# Reading an antibody interface on an ABM domain protein

## The target and its site

The target is an ABM domain-containing protein from Herpotrichiellaceae, a family of fungi. The sequence used here may be only one domain of it.

Target: MSATAPAVVPPNIMVLVSPVKGQEDRVAELIEQVSQAVKTHEPWIRYYRWYAVREVESDPDEHDRERGHGGVTEFYVVFRLDDPTKLISRRDLPHHQEIARVIREENLLRSPLQYLKLEDRGFWTREGN

The binder is an antibody Fv, a heavy variable domain (VH) paired with a light one (VL). Residues are numbered sequentially along each chain.

Starting design: VH: EVQLVQSGAEVKKPGESLKISCKGSGYDFTDYVMHWVRQAPGQRLEWMGSIDAENGDTAYNQKFKDRFVFSLDTSVSTAYLQISSLKAEDTAVYYCARVDNGGFAYWGQGTTVTVSS VL: DIQMTQSPSSVSASVGDRVTITCSASQGIKKDLNWYQQKPGKAPKLLIYHADKLQSGVPSRFSGSGSGTDFTLTISSLQPEDFATYYCQYSYLDPRTFGGGTKLEIK

Structure prediction before any mutation:
């Protein structure tokens, strides 16, 4: 066990968020709002991390070498939830109901949120990581 | 207008099974959790558990983790409570309910279940 | 699990009276408490949520107060339609436990 780096319990929930084209910044704003509400109101969530998935151009042409890559297409949210009794009850919390309402009313997602339960199958780091 | 409409009263004998329905209308059924609440004659309200209408995940009060099964048919916006191996003590009114603003703002009309020989 | 204790178990009162019902939680629950009214043969009706917020369509003679472990439902001037059983409920997370009820009867 490393004395210099605390172990981080791996995530067991991933949420796939698929914004309607053109709504990516609005969806990112909402994820930030949920992240802050989770920090404040859901102390059983050990951590909450999210990612913007960006298109990666594999072979831009030479004339357009400095042209930017495509924008955000998806978001992935990962967190740790140890107590299964909290999984459903979270959905009734006001900040979750409000976000669900906003997503519906503003037509922000092209598909429903996908909740994936993750099983940790392994981990390693390189020395000096 | 949000409405929860339950199936009608049931009279059963011990050992039989039953399935109560709760149909939601006036809202997007899969956006919410459906709760089940029991009330035996003259007794307090008891939260039985819940089912997430989006994905079917369930949570049960420990008292009701045996013989009670929640399920869904989202194609008809309906939640179900199934009770197997009925006992006289299962005699009660069974309610479905949905949370809004942190409280059970919407209730079904209740399904009266009588279990007697 | 959080236990909810209501008192009194019953109250006799007259139309026009001010009525106070209390509810105690076995541990601190901030303001995560609701009040319901239930008439015989009917489903419960939400009156108060988040300890002190009045549900839409509920008369202003109903009010709630409290935080932590001790909560109060008050009816400022009792009306004939207020004779019912009142339940408090811990509302934040599962299990969503109800109190034992307080039956309000006409004197």
């Amino acid at each position: 066990m490393s004395a210099t780096a605390p172990a981080v319990v791996p995530p067991n929930i991933m949420v796939l968020v698929s914004p309607v084209k053109g709504q990516e910044d609005r969806v990112a704003e909402l994820i930030e709002q949920v992240s802050q509400a989770v920090k404040t109101h859901e102390p059983w969530i050990r951590y909450y991390r999210w990612y913007a998935v960006r298109e990666v151009e594999s072979d831009p042409d030479e004339h357009d070498r400095e042209r930017g890559h495509g924008g955000v297409t998806e978001f992935y949210v990962v967190f740790r939830l140890d107590d299964p009794t909290k999984l459903i009850s979270r959905r009734d919390l006001p900040h979750h109901q409000e976000i669900a309402r906003v997503i519906r009313e503003e037509n922000l997602l092209r598909s429903p949120l996908q909740y994936l339960k993750l099983e940790d199958r392994g981990f390693w780091t390189r020395e000096g990581n | 207008e949000v409405q929860l409409v339950q199936s009608g009263a049931e009279v059963k004998k011990p050992g039989e099974s039953l399935k109560i329905s709760c149909k939601g209308s006036g809202y997007d059924f899969t956006d919410y959790v459906m709760h089940w609440v029991r009330q035996a004659p003259g007794q307090r309200l008891e939260w039985m558990g819940s089912i997430d209408a989006e994905n079917g995940d369930t949570a049960y009060n420990q008292k009701f983790k045996d013989r009670f099964v929640f399920s869904l048919d989202t194609s008809v916006s309906t939640a179900y409570l199934q009770i197997s191996s009925l006992k006289a003590e299962d005699t009660a009114v069974y309610y479905c309910a949905r949370v809004d603003n942190g409280g059970f703002a919407y209730w079904g009309q209740g399904t009266t279940v009588t279990v007697s020989s | 699990d959080i236990q909810m204790t209501q008192s009194p178990s019953s109250v006799s009162a007259s139309v026009g009276d001010r009525v106070t019902i209390t509810c105690s939680a076995s541990q601190g629950i901030k303001k995560d408490l609701n009040w319901y009214q239930q008439k015989p043969g009917k489903a419960p009706k939400l009156l108060i949520y988040h300890a002190d917020k009045l549900q839409s369509g509920v008369p202003s003679r109903f009010s709630g107060s409290g935080s932590g472990t001790d909560f109060t439902l008050t009816i400022s001037s009792l009306q004939p339609e207020d004779f019912a059983t009142y339940y408090c409920q811990y509302s934040y997370l599962d299990p969503r436990t109800f109190g034992g009820g307080t039956k309000l009867e006409i004197k």

The site is mostly helical and rich in charge. Target residues Lys86, Ile88, Ser89, Arg91 and Asp92 lie at its center. Gln97 and Arg104 extend it along helix, Trp44 and Leu93 sit in loops, and Lys117 is on a strand.

In the starting design, VH Asp31, Asp52 and Glu54 face the target's arginines, while VL Tyr92 and Leu93 pack on Trp44. Each variant below is compared with the parent, meaning the best design so far. All structures and binding effects here come from computation; nothing was measured in a laboratory.

## The helix center: Ser89, Arg91 and Asp92

How does the VL Arg96 to Tyr variant bind the target compared with the parent?

Prediction: It is expected to bind about as the parent does, so the parent stays. Arg96, in CDR-L3, packs on the target's Asp92 and forms a salt bridge with it. Tyr96 gives that up for an H-bond to Ser89. Nearby, VL Asp94 gains a salt bridge with Lys86 but loses its packing on Ser89. The new polar contacts probably offset the lost charge pair.

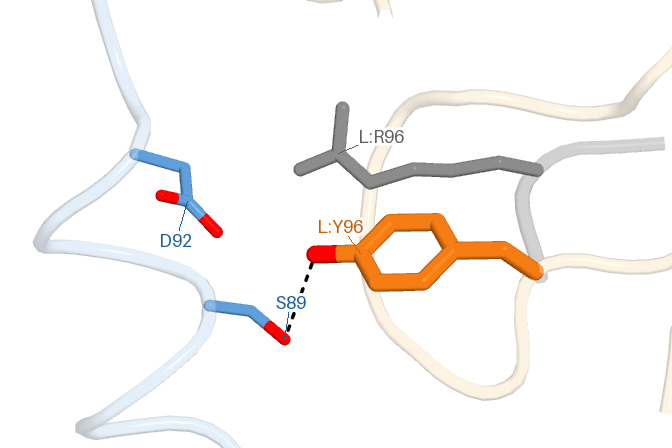
VL Arg96 to Tyr, with the old side chain in gray, the new one in orange and target residues Ser89 and Asp92 in blue. The close-ups each come from a single predicted structure, whose polar contacts are dashed; the text follows the consensus of the predictions, so the two can differ.

Does combining VH Asp31 to Trp, Tyr32 to Trp and Asp52 to Leu with VL Tyr92 to Gly leave binding intact?

Prediction: No, binding is expected to be far weaker, and the parent is kept. In the parent, Asp31 (CDR-H1) has a salt bridge with the target's Arg104, and Asp52 (CDR-H2) has one with Arg91. Tyr32 lies near Arg91 and Gln97, and VL Tyr92 packs on Trp44 and Leu93. The model does not settle on a position for any of the four replacements. Removing two acids that face arginines is a likely cost, though the substitutions cannot be separated.

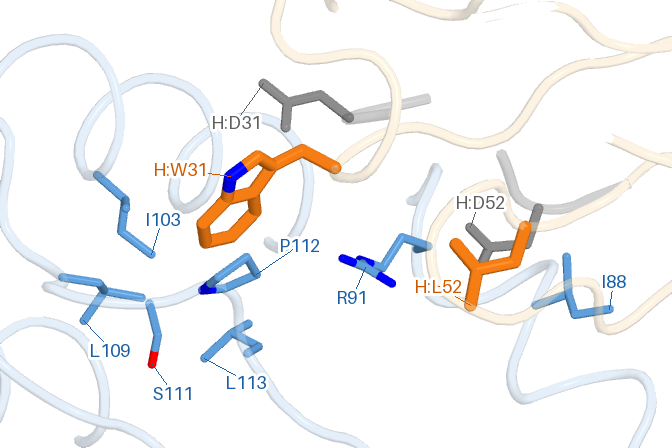
VH Asp31 to Trp and Asp52 to Leu, near target residues Ile88, Arg91, Ile103, Leu109, Ser111, Pro112 and Leu113.

Can you tell whether VH Val99 to Ile improves or worsens binding to the target?

Prediction: Neither; it looks neutral, and the parent stands. Val99, in CDR-H3, packs on the target's Asp92, and its backbone H-bonds to Gln97. Ile99 keeps both contacts, and the backbone of VH Asn101 adds another H-bond to Gln97. Ile is only slightly larger than Val and just as greasy, which probably explains the small effect.

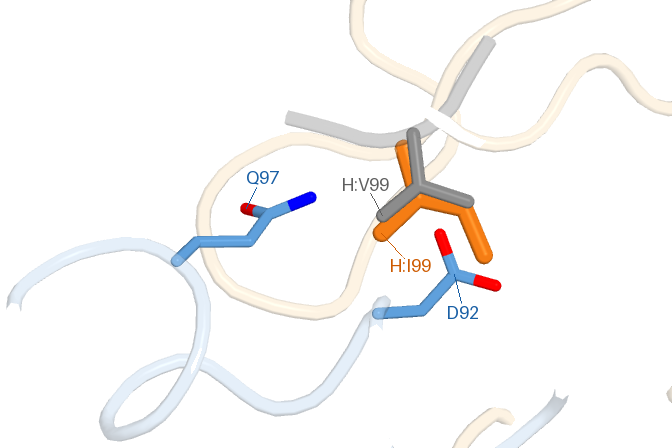
VH Val99 to Ile, beside target residues Asp92 and Gln97.

Does the VL Leu93 to Glu variant bind the target more tightly than the parent does?

Prediction: No, it is expected to bind just as tightly, so nothing is carried forward. Leu93, in CDR-L3, packs on the target's Trp44 and Lys86. Glu93 trades that packing for a salt bridge with Lys86, while neighboring Asp94 loses its packing on Ser89. Opposite charges probably make up for the lost greasy contact.

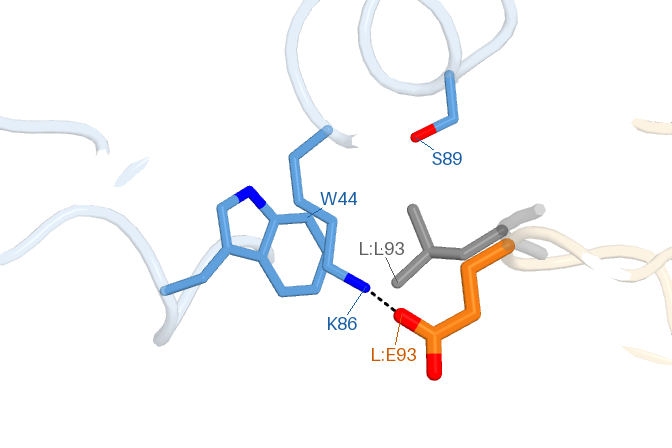
VL Leu93 to Glu, with target residues Trp44, Lys86 and Ser89.

Does VH Val33 to Phe strengthen how the binder holds onto the target?

Prediction: No, binding is expected to get much weaker, and the parent remains. Val33, in CDR-H1, packs on the target's Ile88, Arg91 and Asp92, in the middle of the site. The model finds no dependable placement for Phe33. Phe is much bulkier than Val, so crowding is a plausible cause.

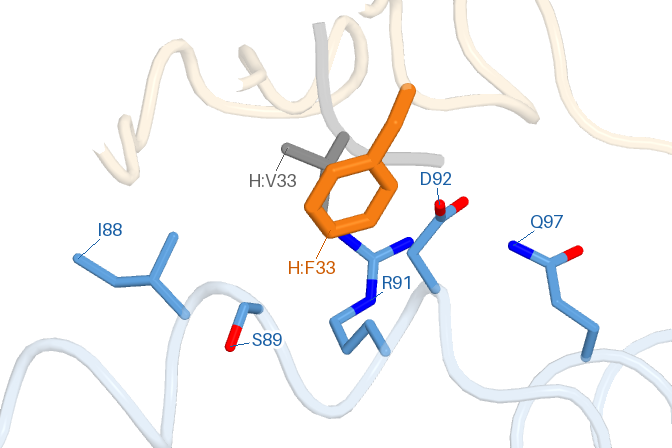
VH Val33 to Phe, near target residues Ile88, Ser89, Arg91, Asp92 and Gln97.

## The light-chain side at Trp44 and the Gln97 edge

Is this a worse binder than the parent after VH Ala53 to Pro, Val99 to Ile and Gly103 to Ala, together with VL Leu93 to Ile?

Prediction: No, it is expected to bind better, and all four substitutions carry forward in a new parent. VL Ile93 keeps Leu's packing on the target's Trp44 and Lys86 and adds Ser89. Ile99 keeps Val's contacts, while positions 53 and 103 touch nothing steadily before or after. Elsewhere, the VH Thr30 backbone gains an H-bond to Arg91, and Glu54 now packs on it. The wider reach of Ile93 may help, but the gain belongs to the group.

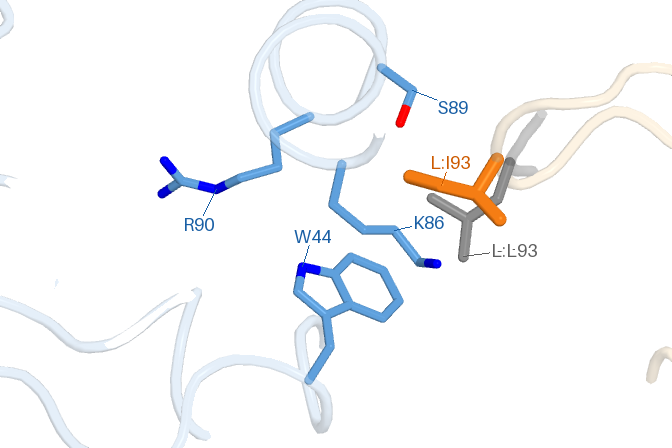
VL Leu93 to Ile, with target residues Trp44, Lys86, Ser89 and Arg90.

How does the VH Tyr32 to Gln variant bind the target compared with the parent?

Prediction: It is expected to bind more weakly, so Tyr32 stays. In the new parent, this CDR-H1 residue packs on the target's Gln97. Gln32 makes an H-bond to the same residue instead. The loss of the broad aromatic surface probably costs more than the polar contact returns.

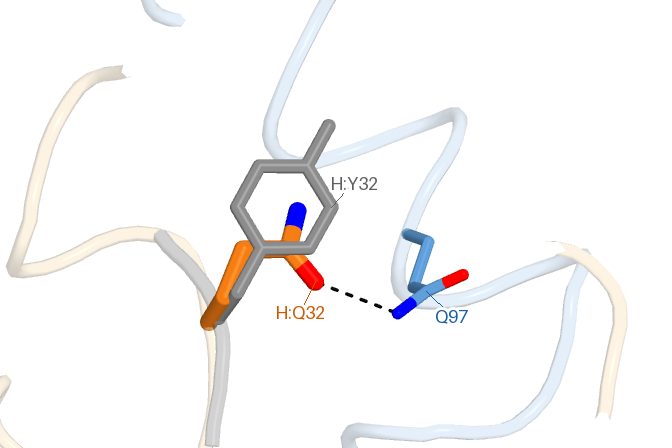
VH Tyr32 to Gln, beside target residue Gln97.

Does VL Arg96 to Thr leave binding intact?

Prediction: No, it is expected to impair binding, and Arg96 is retained. Arg96 holds a salt bridge with the target's Asp92, whereas Thr96 makes no steady contact. The salt bridge between VH Asp57 and the target's Lys117 also disappears. Thr is short and uncharged, so it likely cannot replace what Arg provides.

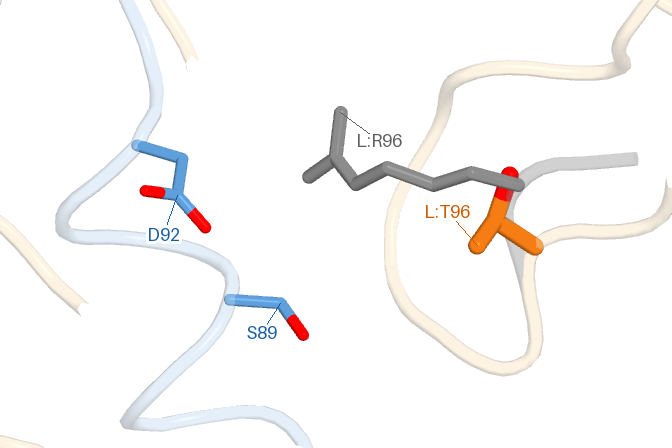
VL Arg96 to Thr, with target residues Ser89 and Asp92.

Can you tell whether VH Tyr32 to His and Val33 to Ile, together with VL Tyr92 to His and Asp94 to Pro, improve or worsen binding?

Prediction: They are expected to worsen it as a set, and none is kept. VH His32 only grazes Arg91 and Gln97 on the target, while Ile33 keeps all of Val's packing. VL His92 keeps its H-bond to the backbone of His41 and its packing on Trp44, but loses Leu93. Pro94 still packs on Ser89 and removes an acid lying close to the target's Asp92. The smaller ring at VH position 32 may contribute, but no single substitution can be blamed.

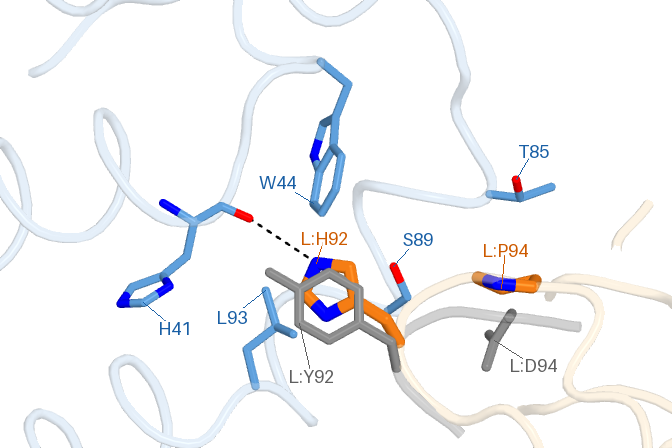
VL Tyr92 to His and Asp94 to Pro, near target residues His41, Trp44, Thr85, Ser89 and Leu93.

## CDR-H3 and the tip of CDR-L3

Does the VH Asn101 to Asp variant bind the target more tightly than the parent does?

Prediction: No, it is expected to bind just as tightly, and the parent is unchanged. Asn101, in CDR-H3, makes only slight contact with the target's Gln97. With Asp101, the backbone forms an H-bond to Gln97, while VH Asp28 loses its packing on Arg104. Because the new bond comes from the backbone, the side chain's identity probably matters little.

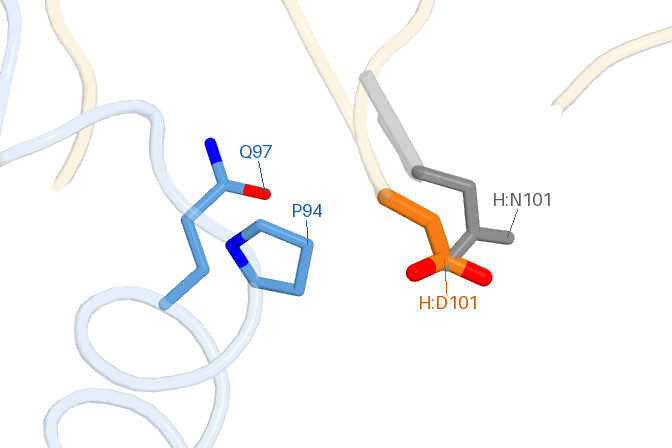
VH Asn101 to Asp, beside target residues Pro94 and Gln97.

Does VL Arg96 to Tyr, now made in the newer parent, strengthen how the binder holds onto the target?

Prediction: Yes, it is expected to strengthen binding, and Tyr96 joins the four earlier substitutions in a new parent. The salt bridge with the target's Asp92 again gives way to an H-bond to Ser89. The backbones of VH Asn101 and VL Asp94 gain H-bonds to Gln97 and Lys86. VH Asp31 now packs on Arg104, while Asp28 loses that contact and Tyr32 loses its packing on Gln97. The same swap looked neutral in the starting design, so its value seems to depend on its surroundings; the contacts do not show why.

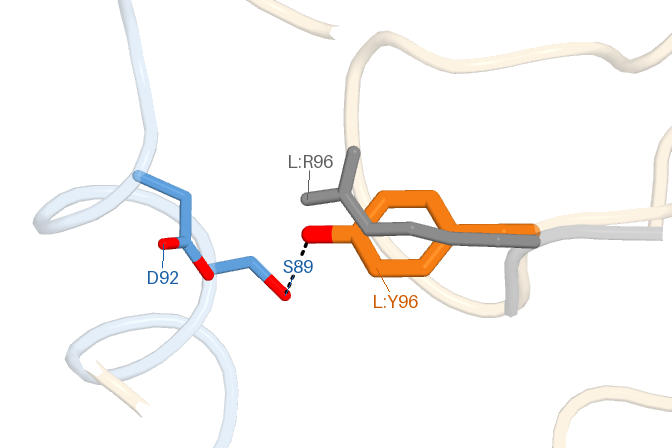
VL Arg96 to Tyr in the newer parent, with target residues Ser89 and Asp92.

## CDR-H2 and the charged rim

Is this a worse binder than the parent after VH Pro53 to Tyr?

Prediction: Yes, it is expected to bind far worse, so Pro53 stays. Pro53, in CDR-H2, only brushes the target's Arg91, and Tyr53 makes no steady contact. The H-bond from the Thr30 backbone to Arg91 is lost as well. Tyr's extra bulk may disturb this area, but these small contact changes do not fully explain so large a drop.

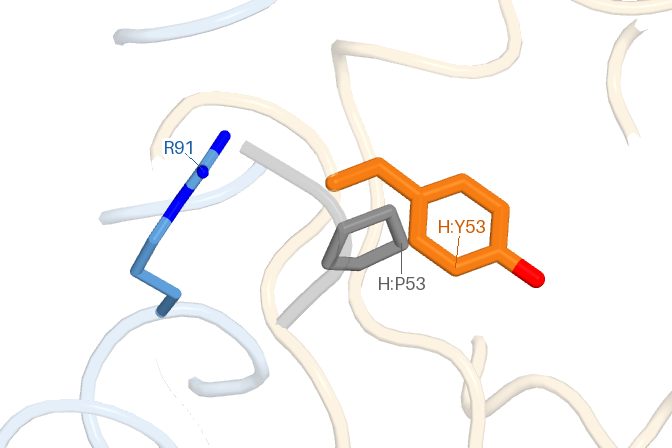
VH Pro53 to Tyr, beside target residue Arg91.

How does the variant with VH Ser50 to Asn and Asp57 to Thr, plus VL Tyr92 to Phe and Ile93 to Ser, compare with the parent?

Prediction: It is expected to bind far more weakly, and the parent is kept. VH Asn50 gains packing on the target's Ile88. Thr57 also packs there, but loses Asp57's salt bridge with Lys117. VL Phe92 keeps only the packing on Trp44, losing the H-bond to the His41 backbone, and Ser93 packs on Lys86 alone. The lost charge, hydroxyl and greasy surface may add up, but their shares are unknown.

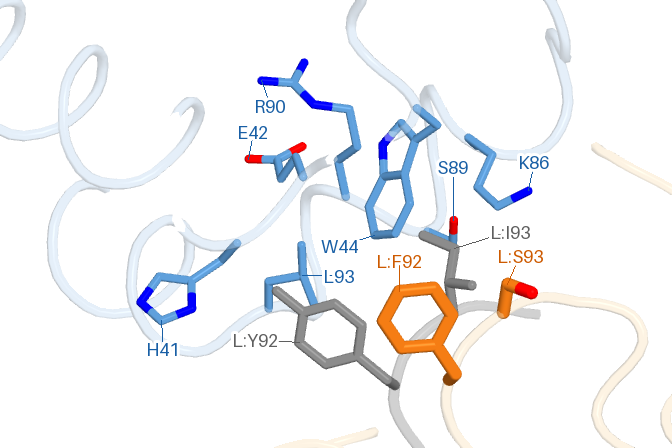
VL Tyr92 to Phe and Ile93 to Ser, near target residues His41, Glu42, Trp44, Lys86, Ser89, Arg90 and Leu93.

Do VH Asp31 to Glu, Asn55 to Thr and Asn101 to Lys, with VL Ile93 to Gly, leave binding intact?

Prediction: No, they are expected to impair it severely, and the parent stands. VH Glu31 keeps the salt bridge with the target's Arg104 and the backbone H-bond to Arg91, but not the packing on Arg104. Lys101 keeps its backbone H-bond to Gln97, and position 55 has no steady contact either way. VL Gly93 loses all of Ile's packing, leaving a backbone H-bond to Lys86. Nearby, Tyr92 loses its H-bond to His41, and Asp94 its salt bridge with Lys86. Gly's missing side chain is a plausible contributor, though not an isolated one.

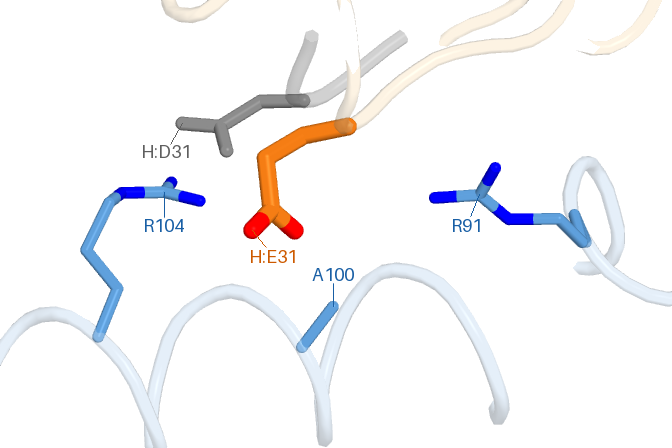
VH Asp31 to Glu, with target residues Arg91, Ala100 and Arg104.

## The complete interface

The best design overall is therefore the start with VH Ala53 to Pro, Val99 to Ile and Gly103 to Ala, and VL Leu93 to Ile and Arg96 to Tyr. It is predicted to bind far better than the starting design, and its modelled interface carries moderate confidence.

Final design: VH: EVQLVQSGAEVKKPGESLKISCKGSGYDFTDYVMHWVRQAPGQRLEWMGSIDPENGDTAYNQKFKDRFVFSLDTSVSTAYLQISSLKAEDTAVYYCARIDNGAFAYWGQGTTVTVSS VL: DIQMTQSPSSVSASVGDRVTITCSASQGIKKDLNWYQQKPGKAPKLLIYHADKLQSGVPSRFSGSGSGTDFTLTISSLQPEDFATYYCQYSYIDPYTFGGGTKLEIK

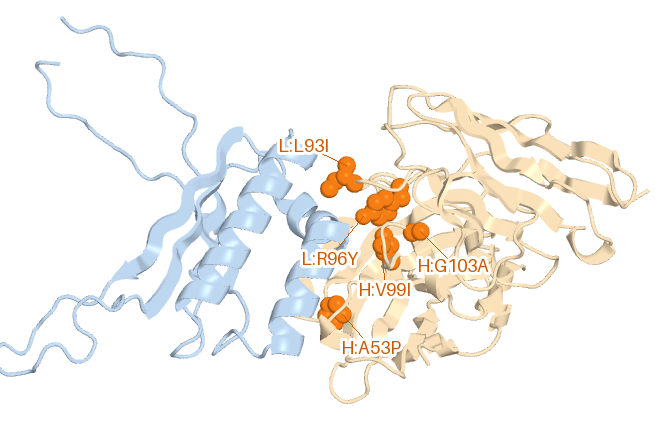
The whole final complex, with the target in pale blue, the binder in pale orange and the side chains that differ from the start as orange spheres.

## What this target wants from a binder

The predictions favor acids facing the basic rim: VH Asp31, Asp52 and Glu54 toward Arg91 and Arg104, VH Asp57 toward Lys117, and VL Asp94 toward Lys86. The acids that were changed were changed only in groups, so their separate worth remains uncertain.

At the center, they favor a compact greasy residue at VH position 33 and warn against Phe. Either Val or Ile suits VH position 99. VH position 32 favors Tyr over Gln, while position 101 accepts Asn or Asp. Pro is a safer choice than Tyr at VH position 53.

On the light chain, Tyr92 and a greasy residue at position 93 cover Trp44. Glu93 also looked acceptable in the starting design, whereas Ser and Gly appeared only in much weaker combinations. At position 96, Tyr is favored in the improved design, Arg is workable, and Thr is best avoided.